# Reshaping a nanobody against a Lysobacter cyclase

Target, a cyclase from Lysobacter sp. (possibly one domain of it): MHNEYIQVRYRVRDYARWRAVFDDDTVHQRKADVFVRHVLHDEKDPNQITLIAQIKNRAGPVSLSRRKNLDELIEKAGVLRDTVRYRWLGER

Starting nanobody, numbered sequentially along its chain: QVQLQESGGGLVQAGGSLRLSCAASGNIDNIDRMGWYRQAPGKEREFVAGIIFLSIRYADSVKGRFTISRDNAKNTVYLQMNSLKPEDTAVYYCAARDQVLDRDYWGQGTQVTVSS

The two are predicted to dock like this:
């Protein structure tokens, strides 16, 4: 099975605020064929987020990263941009 | 094919400011990184600042003085350069990466000269 995934990690100022914005964005994620399967946070630091999403191809997450309103969404969600890391993952 | 068009370079006194712009056009749907590199005479090209996916990164030598930003509606990246030093003198290159093709694109470069 050739499932593809993206792992995205970042720190947020406040988990509850971030989560509300993230949940409201689900429609846009699905339109880009990005299907979040896990929303995780560090066990000792709830503001350190890890997302694992199944994707159809890499263009989906890239299109979300280039949205017109991205800066507004990041500000609203309280994501610390210099902490964002991502990696493309495969499944055997 | 991606085209990058740079503007905003010039001559400025130390302590001054400049703003560089880089507009991307063409097949940009898979561009996940845009940013700036610079090359001084006789030196290797070095990273300055970049917007990488959702992240923003700076070289240590420019942190606090330079600010990168992006207007996604215009597919344009800006570099605001404040508190310029003679050591910032270089040709500044816009770069972009298509992460599907694993290909880098470069602008022609714009000269920034900071005088004492």
């Amino acid at each position: 099975m050739h499932n593809e995934y993206i792992q995205v990690r970042y720190r947020v100022r406040d988990y509850a605020r971030w989560r509300a914005v993230f949940d409201d964005d689900t429609v846009h994620q699905r339109k880009a064929d990005v299907f979040v399967r896990h929303v995780l946070h560090d066990e000792k630091d709830p503001n350190q987020i890890t997302l694992i999403a199944q994707i159809k191809n890499r263009a989906g997450p890239v299109s979300l990263s280039r949205r017109k309103n991205l800066d507004e969404l990041i500000e609203k969600a309280g994501v610390l941009r210099d902490t964002v890391r991502y990696r493309w993952l495969g499944e055997r | 094919q991606v085209q990058l068009q740079e503007s905003g370079g010039g001559l400025v006194q130390a302590g001054g400011s400049l703003r560089l712009s880089c507009a991307a056009s063409g097949n940009i749907d898979n561009i996940d990184r845009m940013g700036w590199y610079r090359q001084a005479p006789g030196k290797e090209r070095e990273f300055v600042a970049g917007i990488i996916f959702l992240s923003i990164r700076y070289a240590d030598s420019v942190k606090g003085r330079f600010t990168i930003s992006r207007d996604n509606a215009k597919n344009t990246v800006y570099l605001q350069m404040n508190s310029l030093k003679p050591e910032d003198t270089a040709v500044y290159y816009c770069a972009a990466r298509d992460q599907v093709l694993d290909r880098d694109y470069w602008g022609q470069g714009t000269q920034v000269t900071v005088s004492s």

All structures and binding changes here are computed predictions, not observations.

## CDR2, CDR3 and their neighbors

The first round applies Leu54→Gln to the parent sequence (the best design so far), and is predicted to disfavor binding. In CDR2, Leu54 rests against target Ser65, Leu70 and Val84, while its backbone hydrogen-bonds to target Arg81. The variant has no reliable pose, but a polar amide probably suits this largely greasy patch poorly. Leu54 stays.

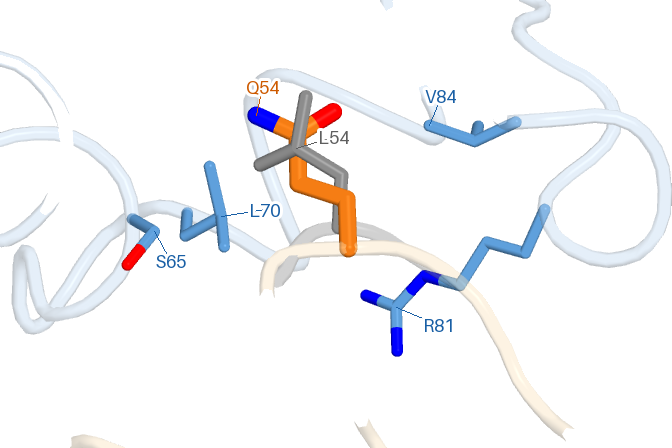
Leu54→Gln beside target Ser65, Leu70, Arg81 and Val84, with the old side chain gray, the new one orange and target residues blue. Dashes in these pictures mark polar contacts in a single prediction; the text counts only contacts that most of the models share.

Upon Ile28→Leu in CDR1, the modelled complex forms about as readily. Ile28 hydrogen-bonds to target Arg66 through its backbone, whereas leucine only grazes that residue. The bond seems dispensable, and the parent sequence is unchanged.

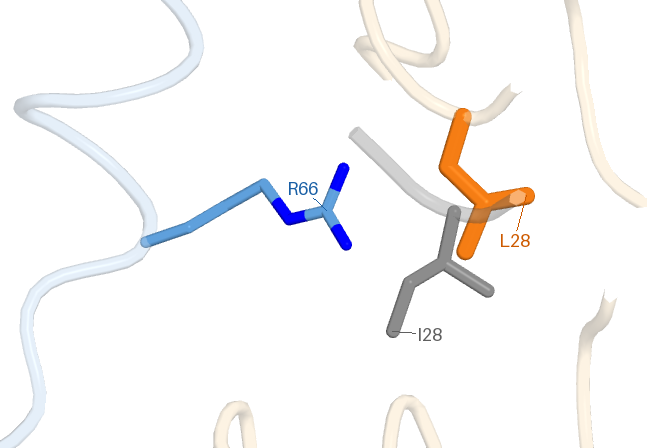
Ile28→Leu near target Arg66.

Under Arg57→Ser and Gln99→Gly together, the predicted interface becomes neither stronger nor weaker. Serine removes a positive CDR2 charge from beside target Arg85 but finds no lasting contact. In CDR3, glycine trades packing against target Arg58, Val62 and Trp88 for a backbone hydrogen bond to Arg58. Reduced repulsion may offset lost packing, though the effects cannot be separated. Neither replacement is kept.

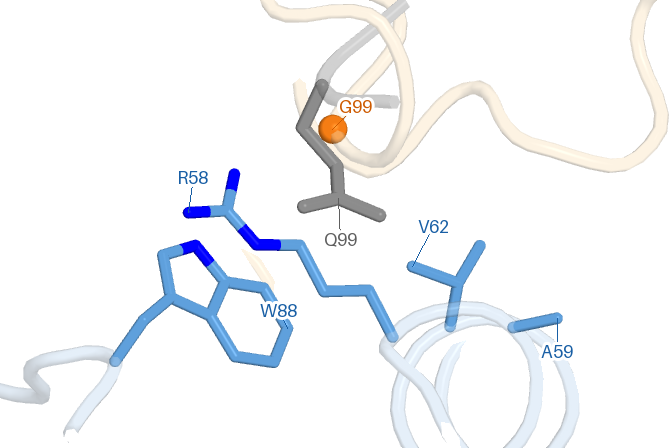
Gln99→Gly among target Arg58, Ala59, Val62 and Trp88.

## CDR1 and the side of CDR2

The double replacement Asn30→Trp and Ile31→Tyr looks like a large step backward in predicted binding. Asn30 only brushes target Ala59 and Val62, and the Ile31 backbone bonds to target Arg66. The variant cannot be placed with confidence. Two bulky rings may crowd the target's helical surface, but neither can be blamed individually, and both are dropped.

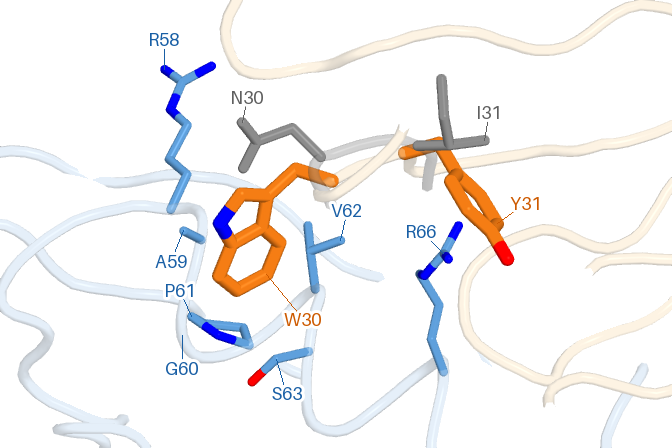
Asn30→Trp and Ile31→Tyr, overlaid on the parent's pose near target Ala59, Val62 and Arg66.

What Ile28→Trp does to computed binding is essentially nothing. The indole lies against target Arg66 in place of the backbone hydrogen bond. Binder Arg33 gains a bond to target Tyr86, while framework Asn72 loses one to the target Arg67 backbone. These exchanges apparently balance, so Ile28 remains.

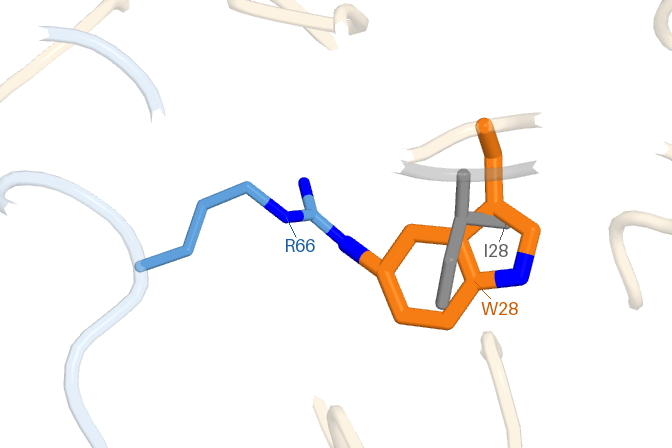
Ile28→Trp beside target Arg66.

Applied to the parent sequence, Ser55→Ile is predicted to disfavor binding. This CDR2 serine makes only glancing contact with target Arg81 and Val84, and isoleucine yields no dependable pose. A branched side chain may be too bulky here, or may distort the loop. It is set aside.

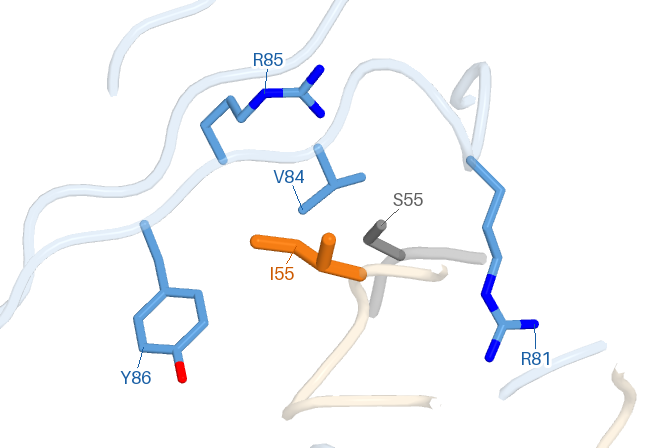
Ser55→Ile near target Arg81, Val84, Arg85 and Tyr86.

With Ile31→Phe, the complex is expected to form as readily as before. Both residues hydrogen-bond to target Arg66 through the backbone, which needs no particular side chain. A ring is therefore tolerated here, casting some suspicion on Trp30 in the earlier pair, although phenylalanine is not tyrosine. Ile31 is retained.

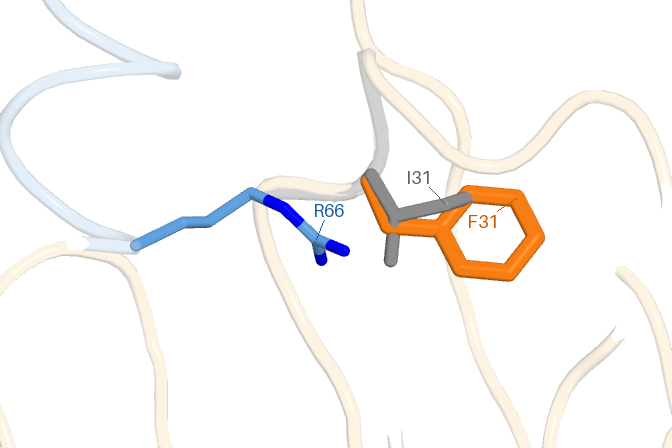
Ile31→Phe beside target Arg66.

Under Ile28→Pro, the modelled interface keeps about the same strength. The backbone bond to target Arg66 gives way to a faint touch. Since leucine, tryptophan and proline all fare like isoleucine, this side chain probably contributes little. The parent sequence stands.

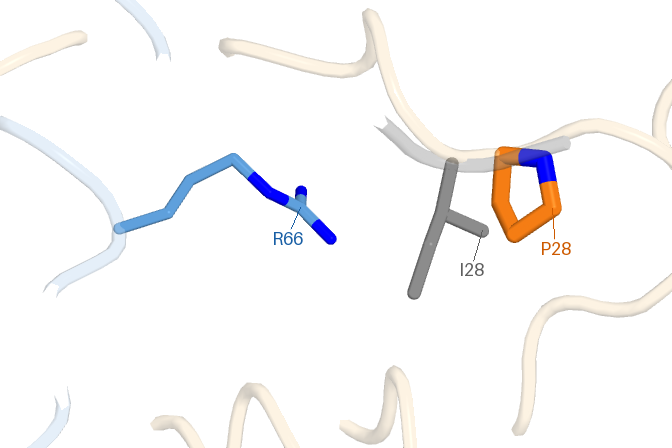
Ile28→Pro near target Arg66.

## The loops facing target Arg58, Tyr86 and Trp88

The next round pairs Ser55→Ala with Asp102→Glu, and looks like an improvement in predicted binding. Alanine, like serine, only skims target Arg81 and Val84. In CDR3, Asp102 has no steady partner, but the longer glutamate forms a salt bridge with target Arg58, against which binder Gln99 no longer packs. Binder Leu54 also reaches target Ile74, and binder Arg33 bonds to target Tyr86. The salt bridge is an attractive explanation, but neither replacement is tested alone. Both enter the parent sequence.

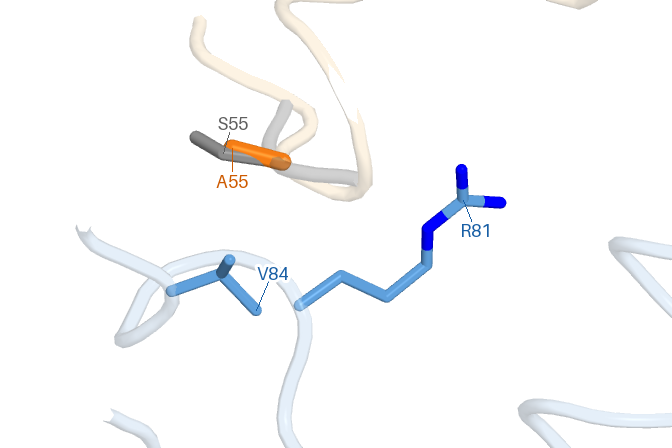
Ser55→Ala near target Arg81 and Val84.

The effect of Ile52→Leu with Val100→Pro on computed binding is negligible. Either CDR2 residue at 52 scarcely meets target Tyr86. In CDR3, proline keeps valine's contact with target Arg58 and adds Trp88. Binder Asp32 shifts from target Val62 to Trp88, and binder Leu54 loses target Ile74. Contacts seem merely redistributed, and neither replacement is carried forward.

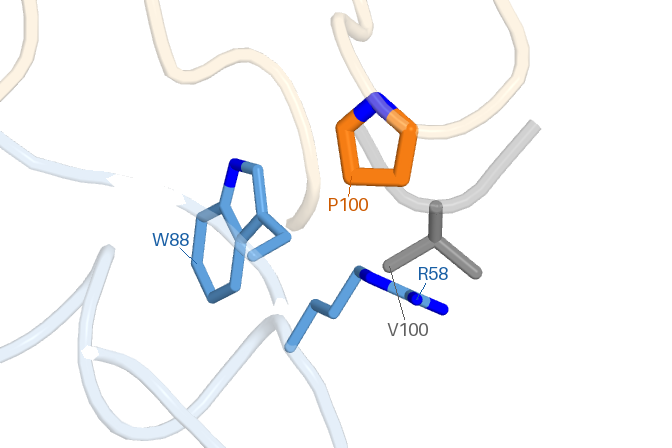
Val100→Pro beside target Arg58 and Trp88, with the old binder overlaid on the new pose.

Applied to the new parent sequence, Phe53→Ser in CDR2 favors predicted binding. Phenylalanine covers target Ile6, Val8, Pro61, Ser65 and Tyr86. Serine keeps only the last two, but hydrogen-bonds to Tyr86 and, through its backbone, to target Arg81. Neighboring Leu54 gains packing on target Tyr10 and a backbone bond to Tyr86, while binder Asp32 and Arg33 lose their bonds to that tyrosine. A better-seated loop may outweigh the lost ring. Ser53 is adopted.

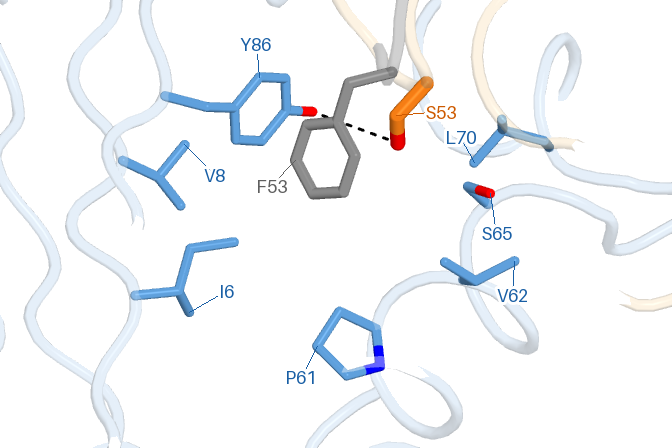
Phe53→Ser among target Ile6, Val8, Pro61, Ser65 and Tyr86.

Upon Asp32→Thr in CDR1, the modelled complex forms far less readily. Both side chains lie against target Val62, so the local contact does not explain the drop. However, binder Ser53 and Leu54 lose their hydrogen bonds to target Tyr86, suggesting that aspartate indirectly helps position CDR2. Asp32 stays.

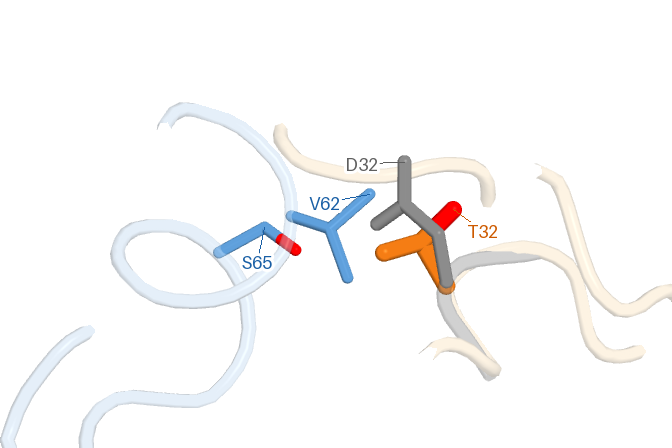
Asp32→Thr beside target Val62 and Ser65.

Under Ser53→Trp, the interface is predicted to become stronger. Tryptophan gives up serine's hydrogen bond to target Tyr86, but spreads across target Ile6, Pro61, Ser65, Tyr86 and Trp88 while keeping the backbone bond to Arg81. Binder Ile52 adds a backbone bond to Tyr86. The indole appears to combine broad packing, like phenylalanine's, with the loop anchoring seen with serine. Trp53 joins the parent sequence.

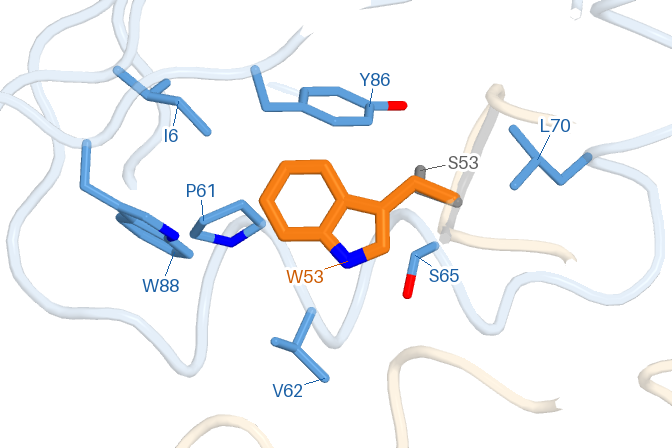
Ser53→Trp among target Ile6, Pro61, Ser65, Tyr86 and Trp88.

The Gln99→Leu variant looks like a step forward in computed binding. Glutamine now touches target Val62 and Trp88, and leucine keeps both while adding Arg58. A nonpolar side chain plausibly suits the valine, the indole and arginine's hydrocarbon stem. In CDR2, Ala55 also gains packing and a backbone hydrogen bond with target Tyr86. Leu99 is carried forward.

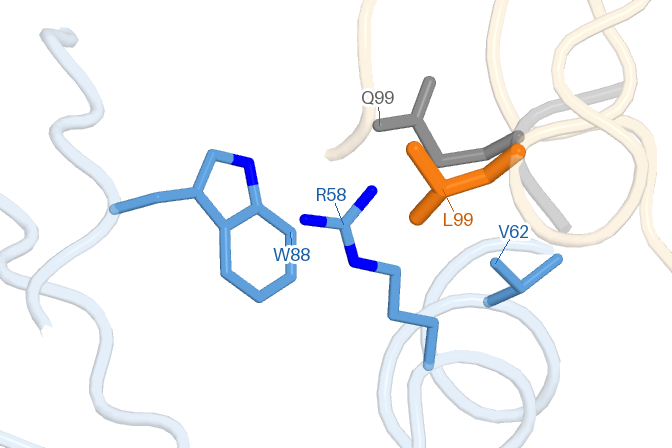
Gln99→Leu among target Arg58, Val62 and Trp88.

## The CDR2 tip and its surroundings

What Leu54→Lys does to predicted binding is reduce it sharply. Leucine nestles among target Tyr10, Ile74 and Val84, with backbone bonds to Arg81 and Tyr86. Lysine gives no trustworthy pose. Burying a positive charge near target Arg81 is probably costly, and together with the glutamine result this points to a hydrophobic requirement. Leu54 remains.

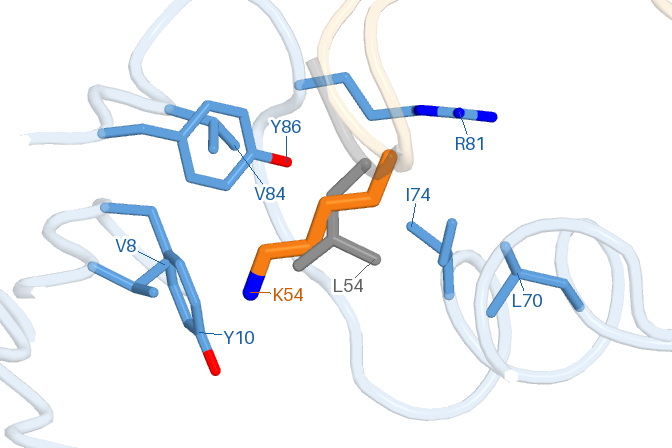
Leu54→Lys, overlaid on the parent's pose among target Tyr10, Ile74, Arg81, Val84 and Tyr86.

Applied together, Ala55→Ser and Leu99→Phe strongly disfavor binding in the model. Serine keeps contact with target Val84 but loses alanine's packing and backbone bond with Tyr86. Phenylalanine holds target Arg58 and Val62 but exchanges Trp88 for Ala59. Binder Trp53 also loses target Trp88 and its bond to Arg81, and binder Ile52 loses its bond to Tyr86. Either replacement could be unseating CDR2, and neither is kept.

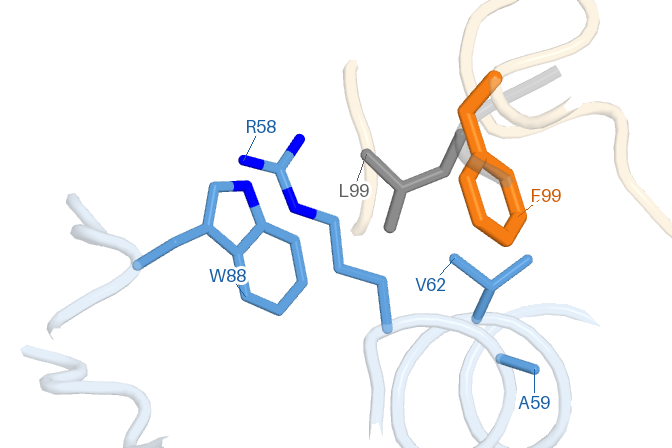
Leu99→Phe among target Arg58, Ala59, Val62 and Trp88.

With Ala55→Pro, the complex is expected to form much less readily. Alanine sits against target Val84 and Tyr86 and bonds to the latter through its backbone, whereas the proline variant has no credible pose. Proline lacks an amide hydrogen and restricts the backbone, either of which could upset this close fit. Ala55 stays.

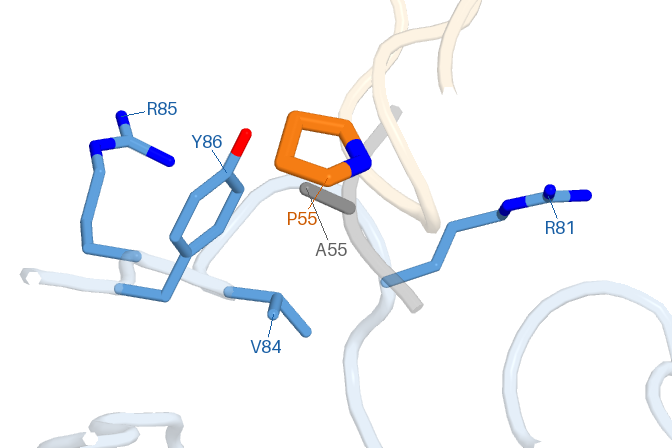
Ala55→Pro near target Arg81, Val84, Arg85 and Tyr86.

Under Trp53→Ile, the predicted interface becomes far weaker. Isoleucine still touches target Ser65, Tyr86 and Trp88, but loses Ile6, Pro61 and the backbone bond to Arg81. Binder Ile52 loses its bond to Tyr86, and binder Leu54 slips from target Tyr10 and Ile74. Size alone is no explanation, given how serine fares. Isoleucine seems to offer neither tryptophan's reach nor the anchoring that tryptophan and serine share. Trp53 is retained.

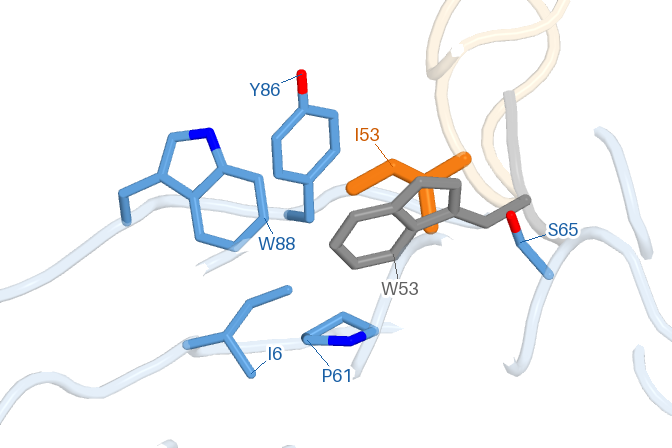
Trp53→Ile among target Ile6, Pro61, Ser65, Tyr86 and Trp88.

## What this target wants

The best design carries Phe53→Trp, Ser55→Ala, Gln99→Leu and Asp102→Glu. It has a confidently modelled interface and is predicted to bind far better than the starting nanobody.

Final sequence: QVQLQESGGGLVQAGGSLRLSCAASGNIDNIDRMGWYRQAPGKEREFVAGIIWLAIRYADSVKGRFTISRDNAKNTVYLQMNSLKPEDTAVYYCAARDLVLERDYWGQGTQVTVSS

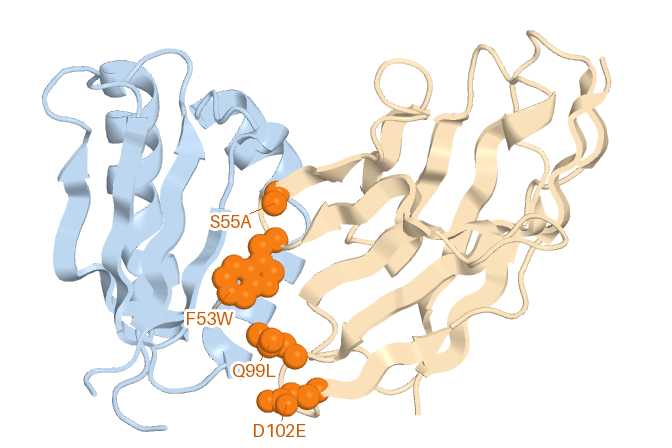
The whole final complex, with the target pale blue, the binder pale orange and side chains that differ from the start as orange spheres.

The predictions favor an interface centered on CDR2, with its backbone hydrogen-bonded to target Arg81 and Tyr86. Binder position 53 does best with tryptophan, spanning target Ile6, Pro61, Tyr86 and Trp88. Position 54 favors hydrophobic leucine against target Tyr10, Ile74 and Val84, and position 55 a small residue such as alanine.

In CDR3, they favor leucine at 99, against target Arg58, Val62 and Trp88. Glutamate at 102 supplies a salt bridge to Arg58, though its benefit is seen only alongside Ala55. In CDR1, aspartate is preferred at 32, while positions 28 and 31 contact target Arg66 largely through their backbones and tolerate the single replacements tried.

The predictions argue against glutamine or lysine at 54, isoleucine or proline at 55, isoleucine at 53 and threonine at 32, as well as the pairs Trp30 with Tyr31 and Ser55 with Phe99. Above all, they favor replacements that add packing while leaving the CDR2 backbone anchored.